# Fitting a nanobody to a charged helical face of a sulfur relay protein

A surface rich in charged side chains poses a chemical problem. Water already solvates it well, so a binder must replace the hydrogen bonds it displaces while finding nonpolar patches to bury. Our target, a TusE/DsrC/DsvC family sulfur relay protein from Gammaproteobacteria, offers such a site, with acidic, basic and hydrophobic residues mingled across helices and neighbouring loops.

Target sequence: MTTTLTLEQRKNLVDWMADRSVDTNIDSQERTYRKQVLDDLGETHLREMAVKEGIVLTNEHLGVIECLRDYFLEFGDAEKGRDLEDMLNEVFAGHGGRKYLWHLFPSGPVTQGMRIAGLPVPPHTGDKGFGTVR

Starting nanobody: EVQLVESGGGVVQPGGSLRLSCAASGSRFFIDYMAWYRQAPGKQRELVALILWNGGPASADSVKGRFTISRVNAKDTVYLQMNSLRPEDTALYYCYMKARVRGRKEDYWGQGTLVTVSS

Structure prediction before any mutation:
Amino acid sequence: MTTTLTLEQRKNLVDWMADRSVDTNIDSQERTYRKQVLDDLGETHLREMAVKEGIVLTNEHLGVIECLRDYFLEFGDAEKGRDLEDMLNEVFAGHGGRKYLWHLFPSGPVTQGMRIAGLPVPPHTGDKGFGTVR
Amino acid sequence: EVQLVESGGGVVQPGGSLRLSCAASGSRFFIDYMAWYRQAPGKQRELVALILWNGGPASADSVKGRFTISRVNAKDTVYLQMNSLRPEDTALYYCYMKARVRGRKEDYWGQGTLVTVSS
Repeated sequence: MTTTLTLEQRKNLVDWMADRSVDTNIDSQERTYRKQVLDDLGETHLREMAVKEGIVLTNEHLGVIECLRDYFLEFGDAEKGRDLEDMLNEVFAGHGGRKYLWHLFPSGPVTQGMRIAGLPVPPHTGDKGFGTVR
Repeated sequence: EVQLVESGGGVVQPGGSLRLSCAASGSRFFIDYMAWYRQAPGKQRELVALILWNGGPASADSVKGRFTISRVNAKDTVYLQMNSLRPEDTALYYCYMKARVRGRKEDYWGQGTLVTVSS
């Protein structure tokens, strides 16, 4: 199966999540529920939300969305936008991290990425940027 | 104690196939993922493929379409099916596992199994 992440990005993602998982046996019912939530969105959801966000989806965008969805599968809803931001910066560090992510998602990789992923935007996400002043 | 037991290495001609296996055994543990790494002489160890225990497989671009990692349901065993082997695939292949044992995150490495691809 072709994946949108490189193998090294995938490894970075799974290591990041494993280092932060405190549960020794993620309840299979919980994971099954979360997978069903994502499956119920369907294929057309991504395209529709990308249009609303003004983004032409590429494999690079889909990789970011996959990371956000994998976070949800492992941890459920994020408590803070920073948790997702930290994960993305780590996974994509080799491509420039924050600069790369904001190039893909001009209104915020967590904010736009979660909307396209069909997941709730966490509180305190992307509300303060240095660049808002000139 | 948790152990990884590898097998399946050997000598094969270019274009041939091999199947590596790795079984995890020991006291209670929860696997996060298993992977295969390889190390050719004079080179750094590189990740070849991984498989999430509750997800799917992935493999490096250098082996795309030729190597497939898989797992056996109900067993803590992974396989690396290697097809269309080339001389540059010659390396010591290591099984790796990231798992949680008594709530602690641990890394486990096998001793390695040698794959030689030569005419």

Numbering runs sequentially along each chain and follows no antibody scheme. All structures and outcomes here come from computation, not from experiment.

At the start, the nanobody's framework L47 and CDR2 residues L50 and L52 cover the target helix bearing L7, R10, K11 and V14, while CDR3 reaches target A18 through T24. Each variant is made from, and compared with, the best design so far, called the working design. Swaps always refer to the nanobody.

## 1. Y33L/K98R

Y33 in CDR1 lies against target V14 and D15 and hydrogen-bonds to D15. K98 in CDR3 rests on target A18.

The variant underperforms in silico, and no reliable binding mode emerges. Leucine cannot supply tyrosine's hydrogen bond, and arginine is bulkier than lysine, so either swap could be responsible.

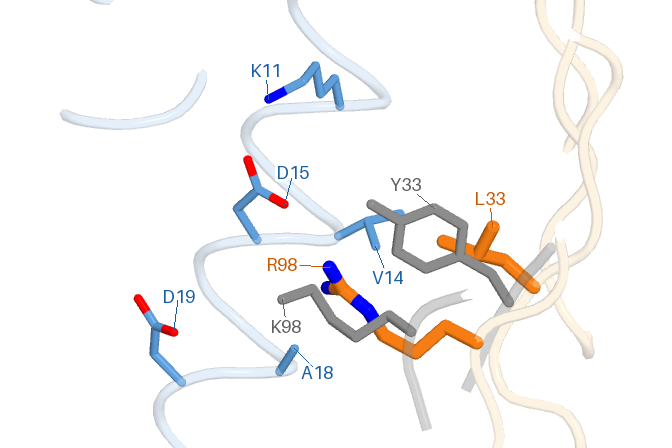
Y33L/K98R near target K11, V14, D15, A18 and D19, with old side chains in gray, new ones in orange and target residues in blue. Only one of the repeated predictions is pictured each time, with dashes for its possible hydrogen bonds; the discussion ignores those that don't recur across predictions.

## 2. F30T

F30 in CDR1 only grazes target T24.

Threonine outperforms it in silico, and this variant becomes the working design. T30 hydrogen-bonds to target N25, and the backbone of neighbouring I31 gains a hydrogen bond to target R31. A small polar residue probably suits this polar loop better than a largely unused ring.

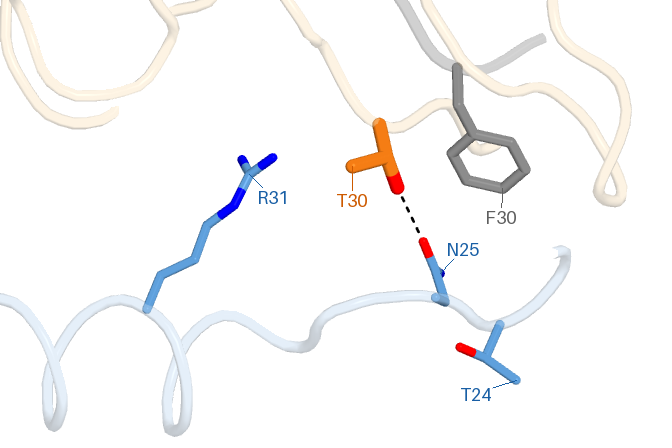
F30T with target T24, N25 and R31.

## 3. P57T

P57 in CDR2 makes faint contact with target T3 and R10.

In silico, the swap underperforms, so proline stays. T57 merely brushes target M1, and such light contacts do not explain the decline.

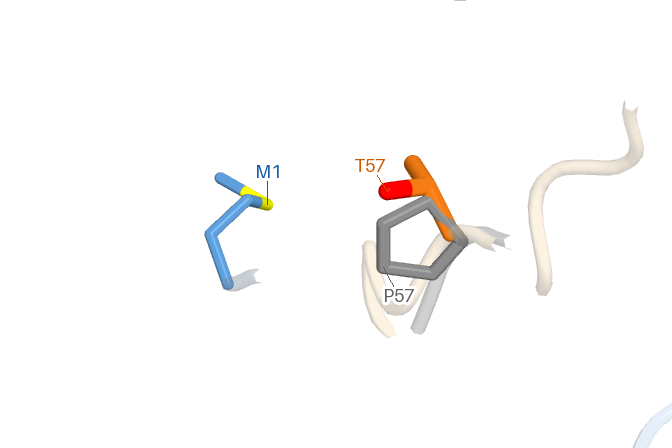
P57T with target M1.

## 4. Y33E/K105V

In the working design, Y33 leans on target V14. K105 in CDR3 lies along target A18 and S21 and hydrogen-bonds to their backbones.

This pair underperforms badly in silico and leaves the placement uncertain. Glutamate would put an acid near target D15, while valine lacks lysine's reach and its hydrogen-bonding amine. Both are plausible costs, and we cannot separate them.

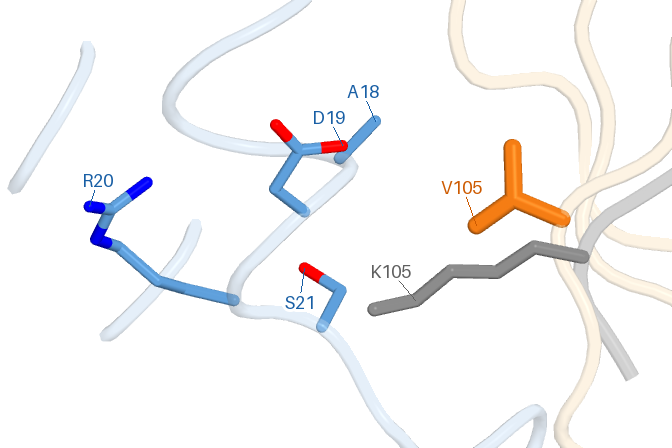
K105V with target A18, D19, R20 and S21.

## 5. W53H

W53 in CDR2 sits against target R31 and L73 and donates a hydrogen bond to target E74.

Histidine underperforms in silico, with no dependable model of the complex. It can still donate a hydrogen bond, but its smaller ring probably covers too little of the arginine and leucine.

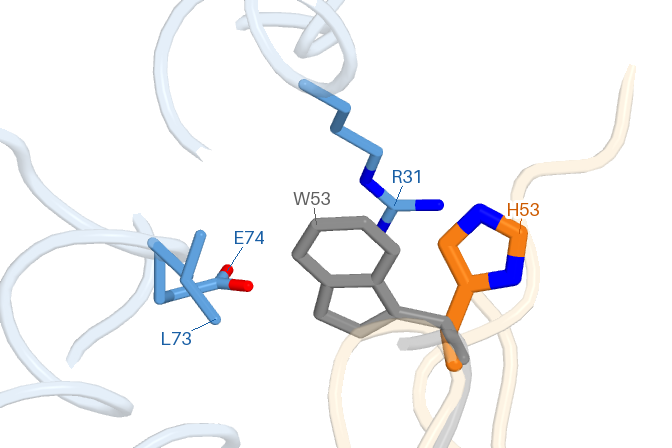
W53H, overlaid on the earlier pose, with target R31, L73 and E74.

## 6. N54V

N54 in CDR2 now hydrogen-bonds to target D70 and contacts target L73.

The variant underperforms by a wide margin in silico, and its orientation cannot be assigned with confidence. Valine has no side-chain donor, so it would likely crowd D70 without offering it a partner.

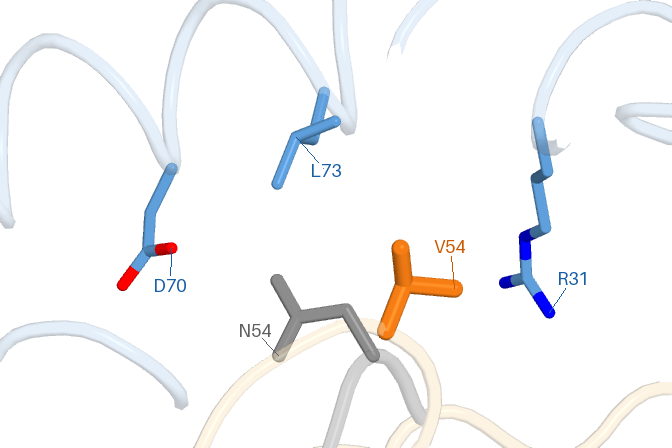
N54V, overlaid on the earlier pose, with target R31, D70 and L73.

## 7. P57S

We return to P57 and its glancing contacts with target T3 and R10.

Serine outperforms proline in silico and joins the working design. S57 lightly touches target T3, L5 and R10, and a close approach between two positive residues, nanobody R100 and target R31, disappears. Threonine also removes the proline ring and adds a hydroxyl, so serine's advantage may lie in being small and unbranched.

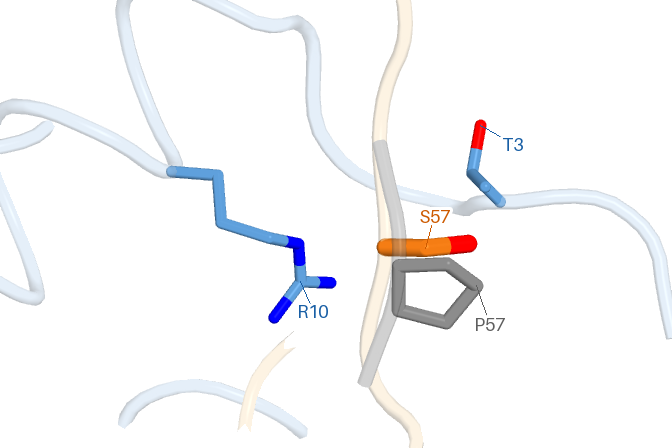
P57S with target T3 and R10.

## 8. N54I

N54 still links target D70, through a hydrogen bond, with target L73.

Isoleucine underperforms heavily in silico and gives no trustworthy pose. Like valine, it is nonpolar and branched at the beta carbon. Extra hydrocarbon beside L73 apparently cannot make up for leaving D70 unpaired.

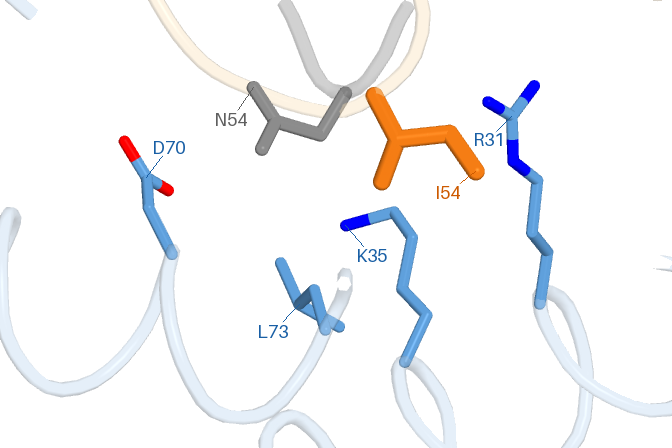
N54I, overlaid on the earlier pose, with target R31, K35, D70 and L73.

## 9. D32L/G56L

D32 in CDR1 forms a salt bridge with target R31, although it also lies near the like-charged target E74. G56 in CDR2 skims target R10 and E66.

Together the swaps strongly underperform in silico. The nanobody shifts, placing L32 against target A18 and leaving L56 without a stable partner. The I31 backbone bond to R31 goes, as does the contact of W53 with L73. Losing the salt bridge is a plausible cause, though neither swap is isolated.

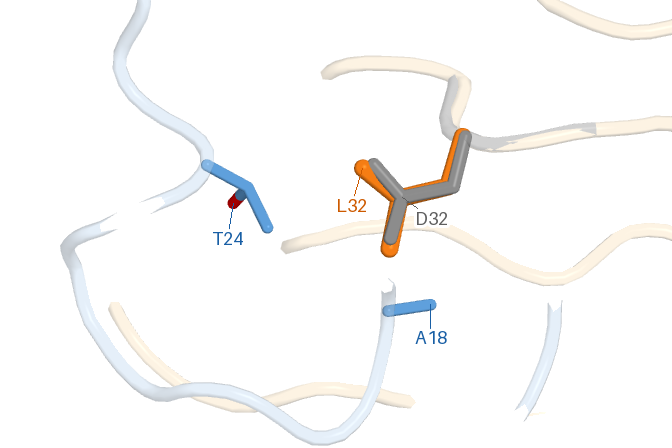
D32L with target A18 and T24, the old binder overlaid on the new pose.

## 10. T30F/D32L

T30 at this stage only brushes target I26 and R31, and D32 holds its salt bridge to R31.

The result is a steep underperformance in silico. The restored F30 finds no lasting contact, and L32 again meets target A18. I31 loses its bond to R31, and R100 loses a salt bridge to target E74. Y33 gains a hydrogen bond to target D15, as in variant 9, without rescuing the design. The shared D32L is suspect, but reversing F30T may also hurt.

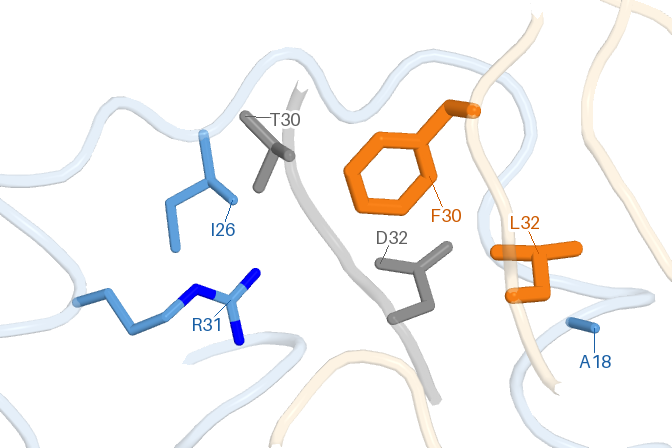
T30F/D32L with target A18, I26 and R31.

## 11. L52V/R102L

L52 in CDR2 nestles against target R10 and V14. R102 in CDR3 has only a marginal contact with target N25.

This combination outperforms the working design in silico and replaces it. V52 keeps both partners, L102 makes no consistent contact, and R100 again approaches target R31. The contacts do not account for the gain, and neither swap can claim it alone.

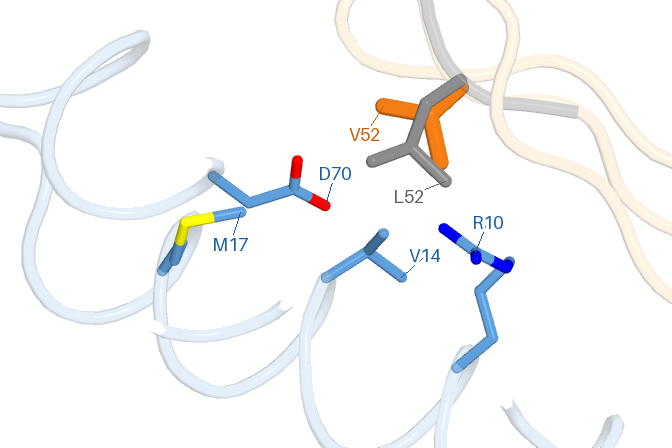
L52V with target R10, V14, M17 and D70.

## 12. D32R

D32 sits between opposite charges, bridging to target R31 while close to target E74.

Reversing its charge underperforms severely in silico. R32 gains a salt bridge to E74 and a hydrogen bond to target S21, but now faces the positive R31. The I31 backbone bond is lost, along with the contact of W53 with L73. As with both leucine variants, the likely lesson is that pairing with R31 helps seat the nanobody.

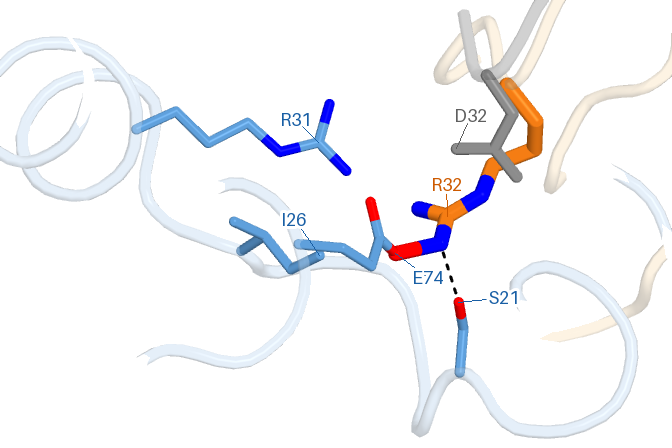
D32R with target S21, I26, R31 and E74.

## 13. N54H/G56L

N54 bonds to target D70 and touches L73, while G56 scarcely reaches target R10 and E66.

In silico the pair outperforms the working design, and both swaps are carried forward. H54 keeps the D70 hydrogen bond, which valine and isoleucine could not offer, and contacts target K35 as well as L73. L56 fits against target M1, T3 and E66. S57 trades a backbone bond to R10 for backbone-to-backbone bonds with M1 and T3, so CDR2 appears to engage the target's N-terminus.

The swaps share the credit. Still, G56L also appears in variant 9, so its effect evidently depends on its company.

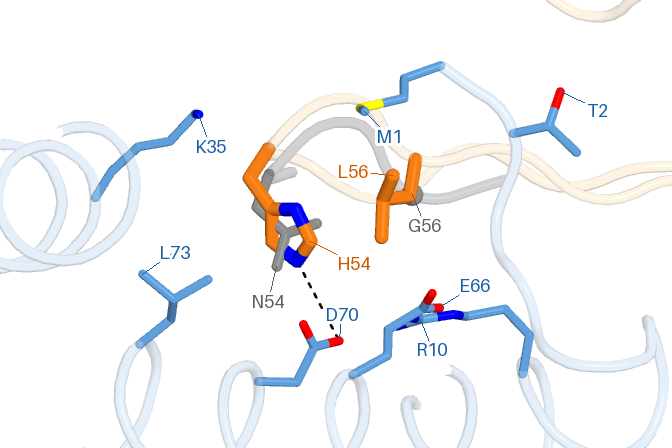
N54H/G56L with target M1, R10, K35, E66, D70 and L73.

## 14. G103D

G103 in CDR3 passes lightly over target D23, T24 and N25.

The variant performs about equally in silico, and glycine is retained. D103 only grazes D23 and T24, while K105 picks up contact with target A18. This position probably lies too near the edge for the added charge to matter.

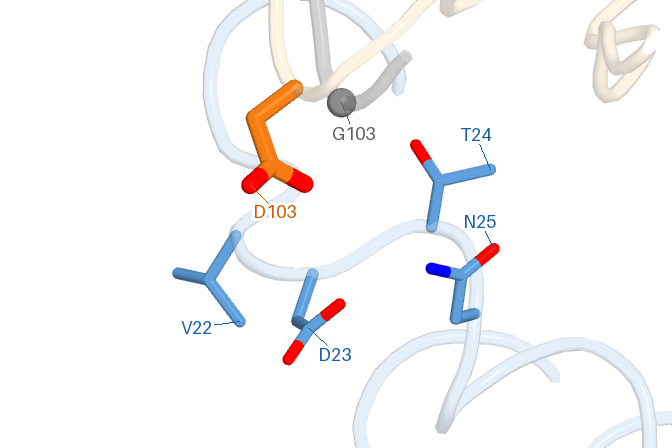
G103D with target V22, D23, T24 and N25.

## 15. G55R

G55 in CDR2 makes a slight contact with target M1.

Arginine underperforms sharply in silico. The nanobody moves, and R55 forms a salt bridge with target E74 while pressing against the like-charged R31. Both D32 and I31 lose their bonds to R31. As in variant 12, an arginine reaching E74 seems to cost more than it earns.

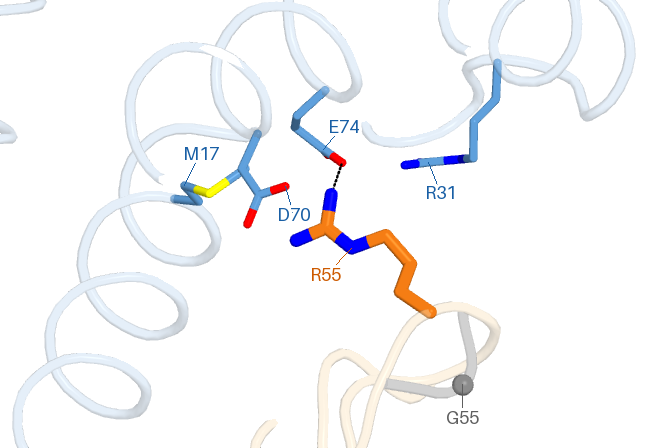
G55R with target M17, R31, D70 and E74, the old binder overlaid on the new pose.

## 16. W53L

The ring of W53 spans target R31 and L73.

With leucine, the design underperforms greatly in silico. L53 has no persistent target contact, and the D32 salt bridge and I31 backbone bond to R31 both vanish. Since histidine also fares worse, tryptophan's broad ring seems to matter more than aromaticity or hydrophobicity alone.

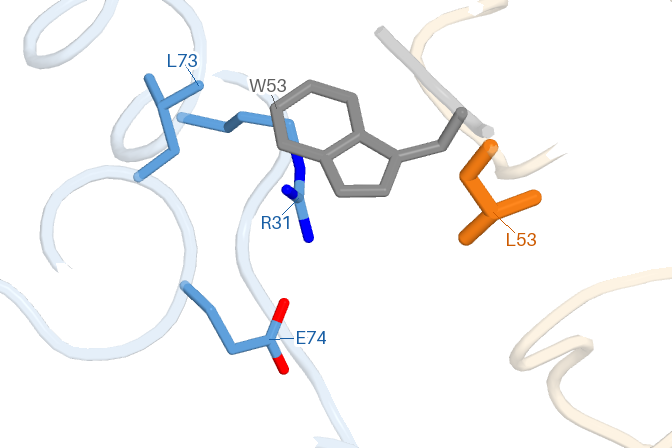
W53L with target R31, L73 and E74.

## The resulting design

The best design is variant 13, carrying F30T/L52V/N54H/G56L/P57S/R102L. It far outperforms the starting nanobody in silico, and its interface is predicted with confidence.

Final sequence: EVQLVESGGGVVQPGGSLRLSCAASGSRFTIDYMAWYRQAPGKQRELVALIVWHGLSASADSVKGRFTISRVNAKDTVYLQMNSLRPEDTALYYCYMKARVLGRKEDYWGQGTLVTVSS

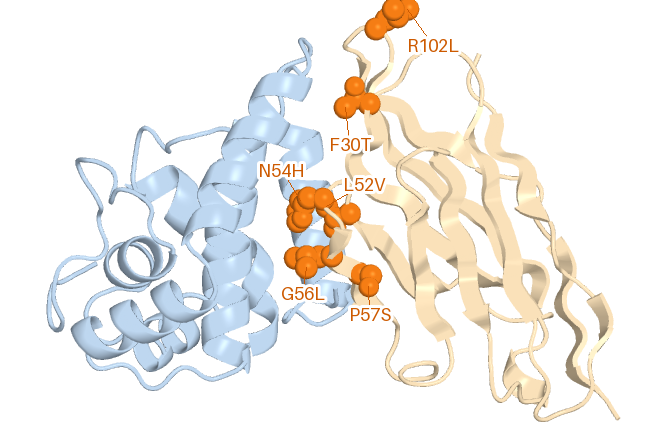
The whole final complex, with the target in pale blue, the nanobody in pale orange and side chains that differ from the start as orange spheres.

## What this target wants

The predictions favor a binder organised around target R31, with an acid at position 32, a backbone hydrogen bond from position 31 and tryptophan at 53, which also covers target L73. Next door, they favor a side chain at 54 that can hydrogen-bond to target D70. Small polar residues suit position 30 and, in the case of serine, position 57. Leucine at 56, tested alongside H54, reaches the target's N-terminus.

The modelled interface also rests on nonpolar side chains at 47, 50, 52 and 58, which cover target L7, V14 and the hydrocarbon portions of R10 and K11. Y33 bonds to target D15, K98 meets A18, and K105 bonds to the backbone at A18 and S21. These three are sensible to keep, though they were changed only in paired swaps.

The predictions disfavor histidine or leucine at 53, branched nonpolar residues at 54, removal of the acid at 32, and arginine at 32 or 55. Here, a new salt bridge to target E74 is not expected to repay disrupting the bonds to R31.